The target was a bacterial YbjN domain-containing protein.

Target sequence: MGTTIESIEAIFEQANIKFETDQEGELVRTLWVRDGSPVTLMVFVLEEGGLVQLRAPILLRAEDDANKPLLFRAMLQMAYEIRLVQFEYDPGDGEVSTCIDIAVEDGELTSSQLLRCCSVLLDVSFLARDRLTKILETGKDPALESEDVDVEEAEQRQSQLDAMAELAKLIRRGGGGEA

Starting minibinder sequence: MSVEEYLSKLYYSYFLGDMEEFRKVLKEMLEYAEEKGISREELKEHARERRERKPGRSGLHFANLMNKILSQ

Folding the sequences together gives this model.
């Protein structure tokens, strides 16, 4: 029993999501692009189908030591505010990734479970890359500057959140490509 | 180019989803290894050493993938 590559393929096919299967890697991958910026979503089948892992690898690379304390603080703050999604940081080369682990065991992963996790992972990944890139570039976290609220930045953040909400609707209807 | 540099290119092309580049670089690494007398077991050891520097989920996955590929 447990989850199979074939069951994930069937879910994505029924949702009209374009995907590519990597049999040797035991994963299904799909590519999402927003404003020319790509996110690769990978669905791994591990432990003979008992564990399903969703990942957006190499979301960004924090190669320089500058601003890392603020970067890590923001990652923990987002993880505290957001359900399901965790952040990963690789000290070897500064890779930041997002991940959701789904313990299935001898149960069954439903299409609603998988598609919700995909939607949340993508929403968080695009939002986080925008915020974390600004931290790396400027040494400032826009969310921590609330005492001196910049009306233009607040409007930009709200527009980004609205756009991510629309992307989630498209994924539920069978997106998989440019948003 | 060294084995480590090939493995780095393989890693990033794989996780960015550029499988055409992945296959191209894999072929180049195998040709380089044959030219330099580097065995498949030695290549697998380099991949395991890379995992120690990248101990997360992607590093583990990549090391297991390379072990499968290099055992063929």
């Amino acid at each position: 029993m447990g989850t199979t590559i074939e069951s994930i393929e069937a879910i994505f096919e029924q949702a009209n999501i374009k995907f590519e299967t990597d049999q040797e890697g035991e994963l299904v991958r799909t590519l999402w692009v927003r404003d020319g910026s790509p996110v690769t979503l990978m669905v791994f089948v591990l432990e003979e189908g008992g564990l399903v892992q969703l990942r957006a690898p190499i979301l960004l690379r924090a190669e320089d030591d500058a601003n890392k304390p603020l970067l890590f603080r923001a990652m923990l703050q987002m993880a505290y505010e957001i359900r399901l999604v965790q952040f990963e940081y690789d000290p070897g080369d500064g890779e930041v990734s997002t991940c959701i682990d789904i313990a299935v065991e001898d149960g069954e992963l439903t299409s609603s479970q998988l598609l919700r996790c995909c939607s949340v992972l993508l929403d968080v990944s695009f939002l986080a890359r925008d915020r974390l890139t600004k931290i790396l570039e400027t040494g400032k976290d826009p969310a921590l500057e609330s005492e001196d609220v910049d009306v233009e930045e607040a409007e930009q953040r709200q527009s980004q959140l609205d756009a991510m909400a629309e992307l989630a609707k498209l994924i539920r209807r069978g997106g998989g490509g440019e948003a | 180019m060294s084995v480590e540099e090939y493995l780095s290119k393989l890693y990033y092309s794989y996780f960015l989803g550029d499988m055409e580049e992945f296959r191209k670089v894999l072929k180049e690494m195998l040709e380089y290894a044959e030219e330099k007398g580097i065995s498949r077991e030695e290549l697998k050891e380099h991949a395991r050493e890379r995992r120690e520097r990248k101990p997360g989920r992607s590093g583990l996955h990549f090391a297991n993938l390379m072990n499968k590929i290099l055992s063929q």

All structures and outcomes below were predicted computationally, and none was tested by experiment.

The first binder variant was p.Lys54His/p.Lys68His/p.Ile69Lys. Loop residue Lys54 formed salt bridges with target Asp90, Asp93 and Glu95; in helix 4, Lys68 hydrogen-bonded to the backbone of target Glu24, a residue Ile69 only grazed. The variant scored below the starting design. His54 hydrogen-bonded to target Asp90, while His68 and Lys69 both engaged target Glu24, apparently without offsetting the lost salt bridges and reduced packing elsewhere.

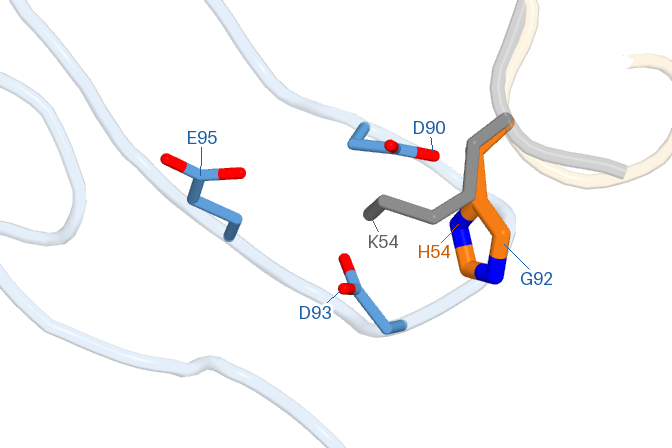
Binder p.Lys54His (old side chain gray, new orange) with target Asp90, Gly92, Asp93 and Glu95 (blue). Here and below, any dashes link polar atoms that lie close in one sampled model; a bond that most other predictions lack is treated as absent in the text.

In p.Phe15Asn/p.Ser58Asn, the original Phe15 of helix 1 lay against target Met42, Phe44, Pro57 and Ile58, and Ser58 of helix 4 hydrogen-bonded to target Arg55. The modelled interaction got weaker. Asn58 bonded to target Arg55 and Ser97, but Asn15 reached only Pro57 and Ile58, which may have left the hydrophobic patch underfilled.

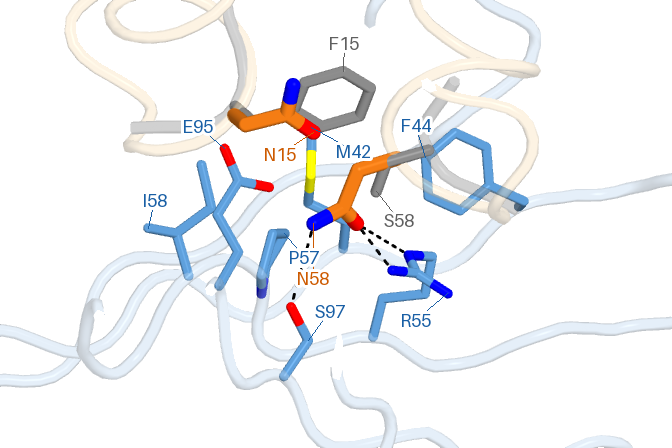
Binder p.Phe15Asn/p.Ser58Asn with target Met42, Phe44, Arg55, Pro57, Ile58 and Ser97.

Next came p.Tyr11Gln/p.Arg57Ile/p.Ile69Leu. Tyr11 in helix 1 hydrogen-bonded to target Glu95, Arg57 in helix 4 formed salt bridges with target Glu88 and Asp101, and Ile69 was peripheral. The combination was predicted to be strongly deleterious, and no reliable complex emerged. Removing the positive charge facing two target carboxylates was a plausible cause.

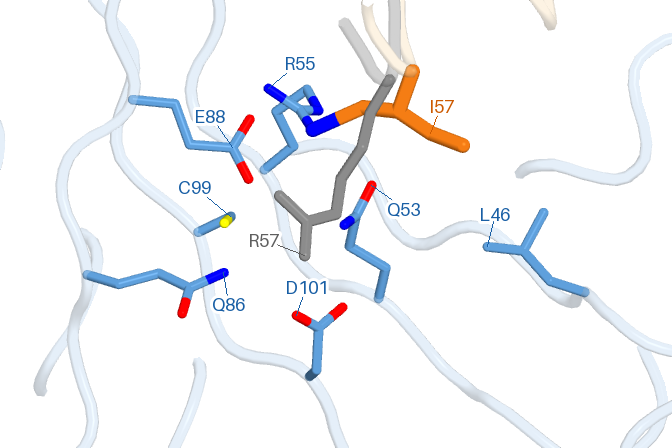
Binder p.Arg57Ile with target Gln53, Glu88, Cys99 and Asp101.

Variant p.Pro55Thr/p.His61Tyr altered a loop proline with no stable target contact and a helix 4 histidine resting on target Gly25 and Phe44. It scored far below the starting design. The binder could not be placed with confidence, leaving no contacts to explain the result.

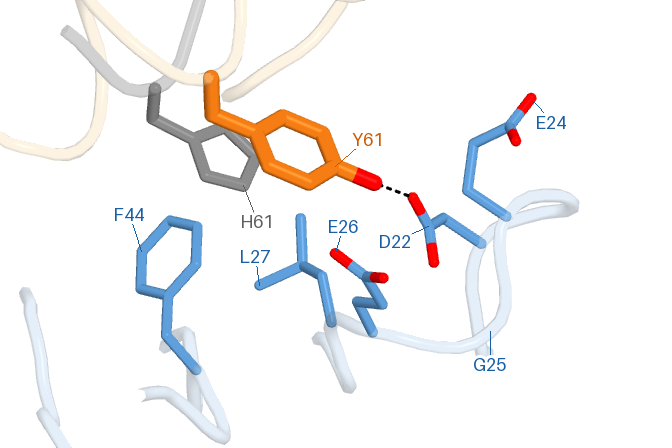
Binder p.His61Tyr with target Glu24, Gly25, Leu27 and Phe44.

In p.Tyr14Trp/p.Leu16Tyr/p.Lys54His, two helix 1 residues changed along with the salt-bridging Lys54. Tyr14 hydrogen-bonded to target Asp22 and touched Leu27; Leu16 touched target Ile58 and made a backbone hydrogen bond with Thr40. The modelled interaction got much weaker, and the binding mode became uncertain. Added bulk at both helix positions may have been hard to accommodate.

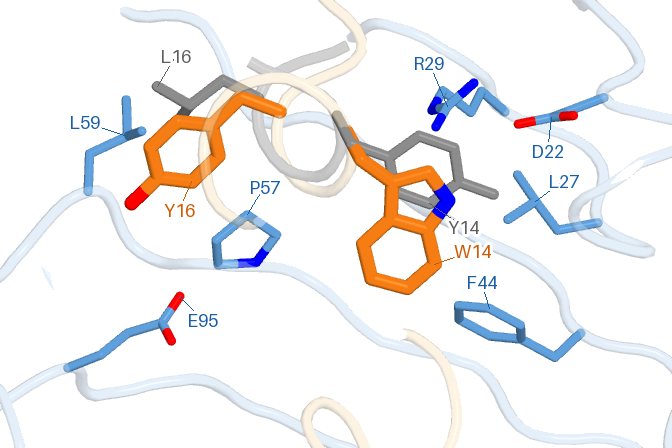
Binder p.Tyr14Trp/p.Leu16Tyr with target Asp22, Leu27, Arg29, Phe44 and Pro57.

Variant p.Tyr14Trp/p.Phe15Asn/p.Lys54His replaced the tyrosine beside target Asp22, the phenylalanine on the hydrophobic patch and the lysine facing target Asp90. It was predicted to be beneficial and became the best design so far. Trp14 kept the bond to target Asp22, covered Leu27, Met42 and Phe44, and added a backbone hydrogen bond with Arg29. Binder Asn15, His54 and His61 hydrogen-bonded to target Arg55, Asp90 and Gln53, respectively. Each mutation had appeared in a lower-scoring variant, suggesting that context mattered: the large indole probably took over packing from Phe15, while the smaller asparagine made room for it.

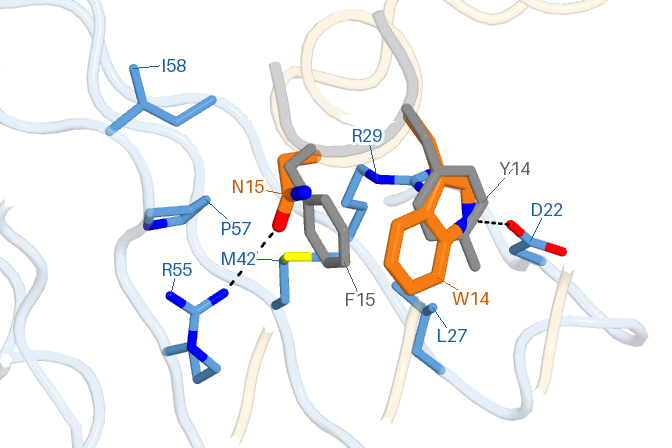
Binder p.Tyr14Trp/p.Phe15Asn with target Asp22, Leu27, Arg29, Met42 and Arg55.

On this background, p.Tyr12Leu/p.Leu16Val/p.Gln72Met changed Tyr12 and Leu16, both against target Ile58, and the terminal Gln72. Tyr12 also hydrogen-bonded to target Arg61 and Asp93, and Gln72 to target Glu24. The variant scored below the best design so far. All three new side chains made only marginal contact, so lost packing and hydrogen bonds were likely responsible.

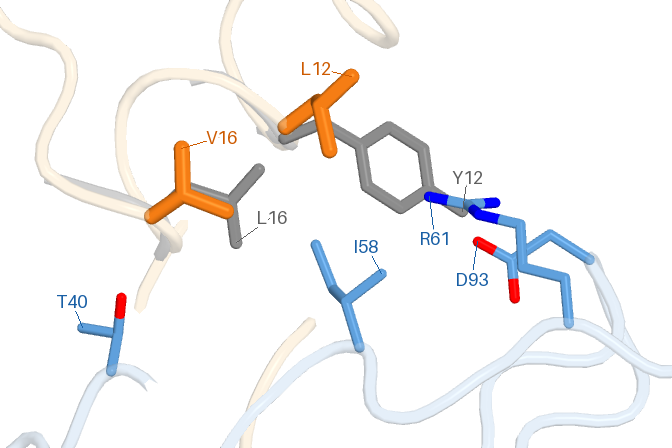
Binder p.Tyr12Leu/p.Leu16Val with target Thr40, Ile58, Arg61 and Asp93.

Before p.Arg57Gly/p.His61Leu/p.Gln72Arg, Arg57 paired with target Glu88 and Asp101, His61 contacted target Phe44, Leu46 and Gln53, and Gln72 bonded to target Glu24. The change was predicted to be deleterious. Arg72 gained a salt bridge with target Glu24, but Gly57 lost both ion pairs and Leu61 retained only target Phe44, losses that probably outweighed the gain.

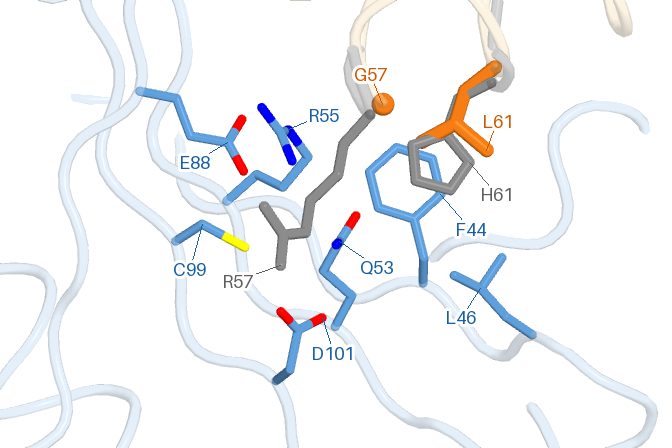
Binder p.Arg57Gly/p.His61Leu with target Phe44, Leu46, Gln53, Glu88 and Asp101.

Variant p.Trp14Phe/p.Leu65Lys exchanged the tryptophan bonded to target Asp22 and a helix 4 leucine lying against target Glu24. The modelled interaction weakened. Lys65 formed salt bridges with target Asp22 and Glu24, whereas Phe14 neither bonded to Asp22 nor reached target Phe44. A smaller ring lacking a hydrogen-bond donor appeared less suited to this partly polar site.

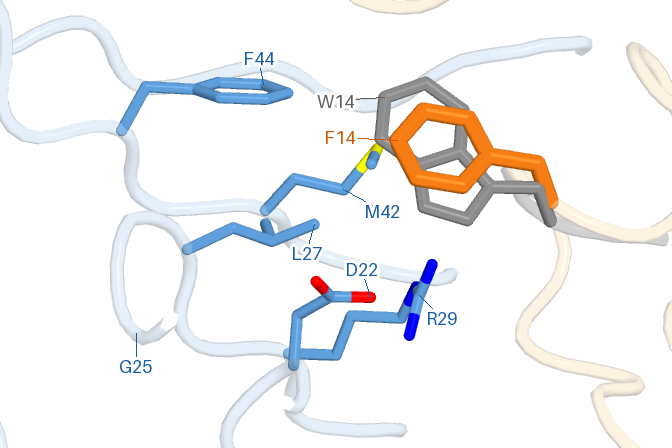
Binder p.Trp14Phe with target Asp22, Leu27, Arg29, Met42 and Phe44.

In p.Tyr11His/p.Asn15Trp/p.Arg57Asn, Tyr11 and Arg57, both partners of target carboxylates, changed together with Asn15, which contacted target Met42, Arg55, Pro57 and Ile58. The variant scored far below the best design so far and gave no dependable pose. Crowding between adjacent tryptophans or loss of the arginine's charge could have contributed.

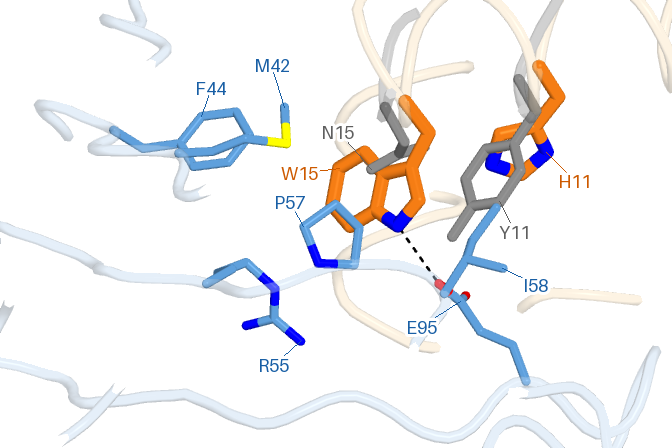
Binder p.Tyr11His/p.Asn15Trp with target Met42, Arg55, Pro57, Ile58 and Glu95.

Variant p.Pro55Thr/p.Ser58Asn/p.Gln72Arg involved lightly engaged residues: Pro55 had no lasting contact, Ser58 now only brushed target Arg55 and Glu95, and Gln72 hydrogen-bonded to target Glu24. The modelled interaction got stronger, and all three mutations were carried forward. Thr55 still lacked a stable partner, Asn58 packed against target Arg55, and Arg72 formed a salt bridge with target Glu24. These gains may have compensated for binder Arg57 losing contact with target Gln53 and Cys99 and approaching the like-charged Arg55.

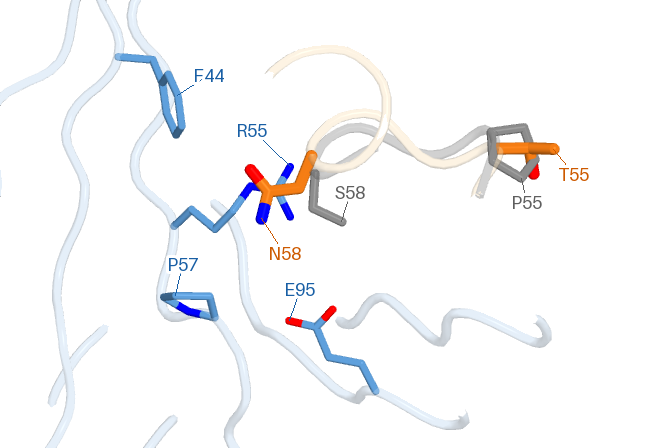
Binder p.Pro55Thr/p.Ser58Asn with target Phe44, Arg55, Pro57 and Glu95.

Next, p.Tyr12Arg/p.Leu16Phe/p.His61Phe replaced the hydrogen-bond partner of target Arg61 and Asp93, the leucine on target Ile58 and the histidine bonded to target Gln53. It was predicted to be highly deleterious, with the binder's position unresolved. Repulsion between binder Arg12 and target Arg61 was one possible reason, and the loss of a polar group at binder position 61 another.

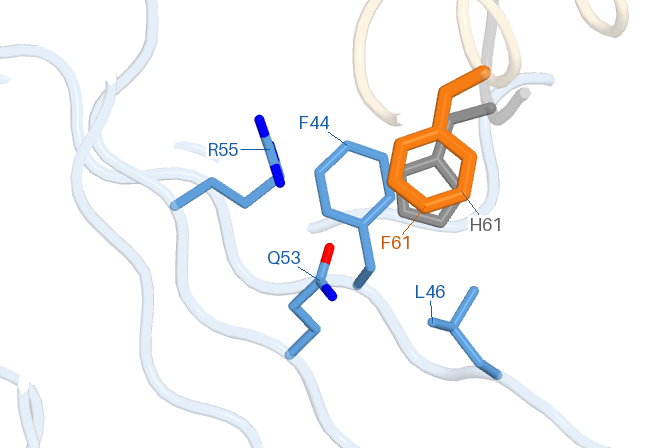
Binder p.His61Phe with target Phe44, Leu46, Gln53 and Arg55.

In p.His61Leu/p.Leu65Arg, the outgoing histidine contacted target Phe44, Leu46 and Gln53, and the outgoing leucine target Glu24. The variant scored far below the best design so far. Leu61 kept the hydrophobic contacts but lost the bond to target Gln53. Arg65 paired with target Asp22 and Glu24, while binder Trp14 lost its bond to Asp22, suggesting competition for that carboxylate.

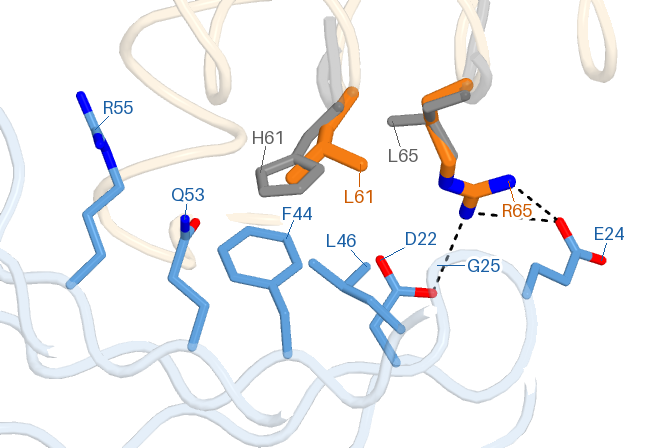
Binder p.His61Leu/p.Leu65Arg with target Asp22, Glu24, Phe44, Leu46 and Gln53.

Variant p.Tyr12Asp/p.His61Tyr changed the tyrosine contacting target Ile58, Arg61 and Asp93, and the histidine contacting target Phe44, Leu46 and Gln53. It scored above the best design so far and replaced it. Asp12 stayed against target Ile58 and formed a salt bridge with Arg61. Binder Tyr61 preserved the histidine's contacts, including the hydrogen bond, and added packing against target Gln53. Charge complementarity and a larger polar ring may both have helped, although Tyr61 had fared poorly in an earlier background.

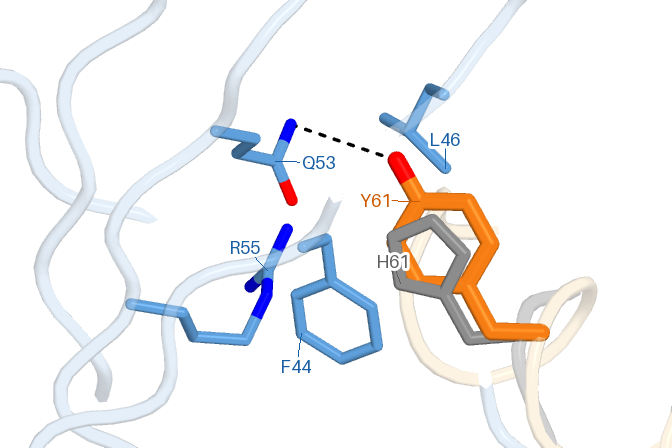
Binder p.His61Tyr with target Phe44, Leu46, Gln53 and Arg55.

Variant p.Asp12Glu/p.Trp14Leu lengthened the acid paired with target Arg61 and removed the indole spanning target Asp22, Leu27, Met42 and Phe44. The modelled interaction got far weaker, and no trustworthy arrangement was found. Leucine presumably could not supply the broad surface and hydrogen bond of tryptophan, though the longer acid may also have mattered.

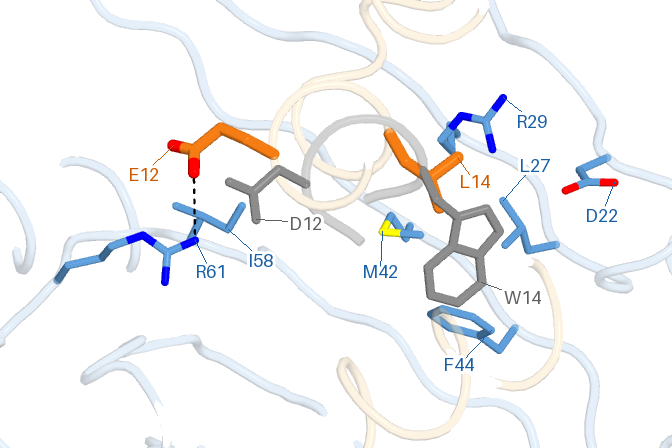
Binder p.Asp12Glu/p.Trp14Leu with target Asp22, Leu27, Met42, Phe44 and Arg61.

In p.Tyr11Phe/p.Leu16Glu, the original residues hydrogen-bonded to target Glu95 and rested on target Ile58, respectively. The pair was predicted to be strongly deleterious, and the binder shifted. Phe11, lacking the hydroxyl, made no persistent contact. Glu16 took over the salt bridge to target Arg61 from binder Asp12, and Trp14 lost its bond to target Asp22. The two binder acids may have competed for one arginine.

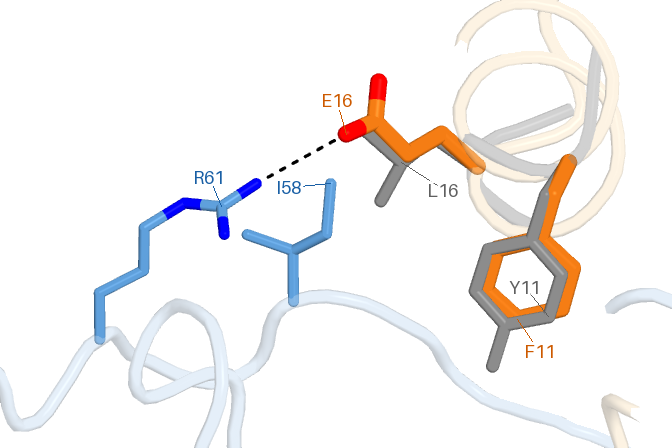
Binder p.Tyr11Phe/p.Leu16Glu with target Ile58 and Arg61, the old binder superposed on the new pose.

Variant p.Asp12Glu/p.Tyr61Phe/p.Lys68His altered the polar partners of target Arg61, Gln53 and the Glu24 backbone, respectively. It scored far below the best design so far, with no well-defined complex. Loss of the tyrosine hydroxyl or altered reach at binder positions 12 and 68 could have been responsible.

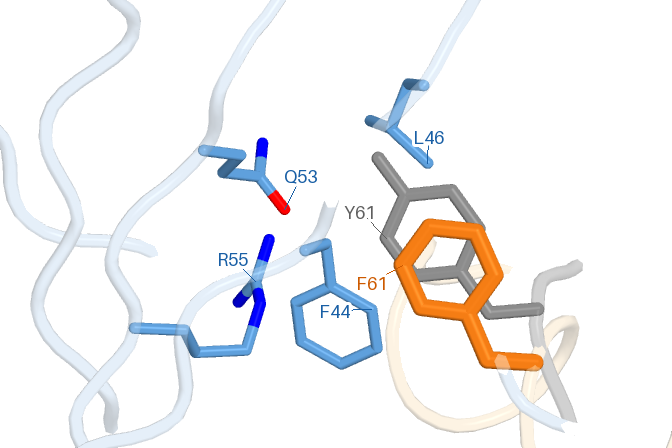
Binder p.Tyr61Phe with target Phe44, Leu46, Gln53 and Arg55.

The best design overall carried p.Tyr12Asp/p.Tyr14Trp/p.Phe15Asn/p.Lys54His/p.Pro55Thr/p.Ser58Asn/p.His61Tyr/p.Gln72Arg. It scored far above the starting design, and its interface was predicted with confidence.

Final sequence: MSVEEYLSKLYDSWNLGDMEEFRKVLKEMLEYAEEKGISREELKEHARERRERHTGRNGLYFANLMNKILSR

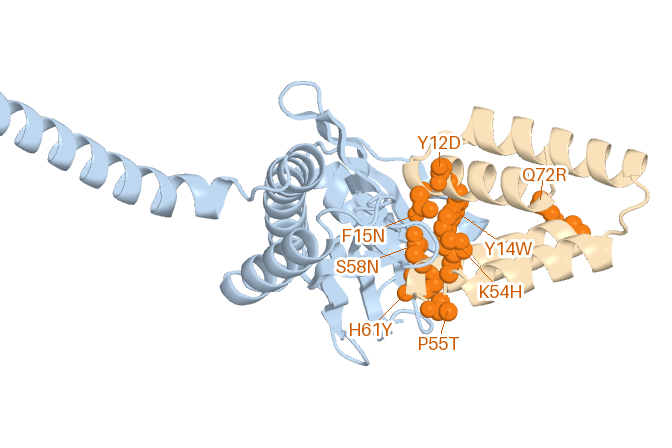
The final complex, with the target pale blue, the binder pale orange and side chains differing from the start as orange spheres.

Because mutations were always combined, preferences at single positions remained inferences. The predictions favored aromatic binder residues that could both cover hydrophobic surface and form a hydrogen bond: Trp14 over target Leu27, Met42 and Phe44, bonded to Asp22, and Tyr61 over target Phe44 and Leu46, bonded to Gln53. A small Asn15 suited the binder when accompanied by Trp14, while Leu16 covered target Ile58 and Asn58 lay against target Arg55. Around this core, they favored complementary charges, with Asp12 facing target Arg61, Arg57 facing target Glu88 and Asp101, and Arg72 facing target Glu24. Binder Tyr11, His54 and Lys68 supplied hydrogen bonds to target Glu95, Asp90 and the Glu24 backbone.

The predictions disfavored variants that replaced binder Tyr11, Leu16 or Arg57, put purely nonpolar side chains at positions 14 or 61, or lengthened Asp12 to glutamate. They also disfavored those with a positive charge at binder position 65 or an acid at position 16, where new salt bridges came with the loss of existing polar contacts.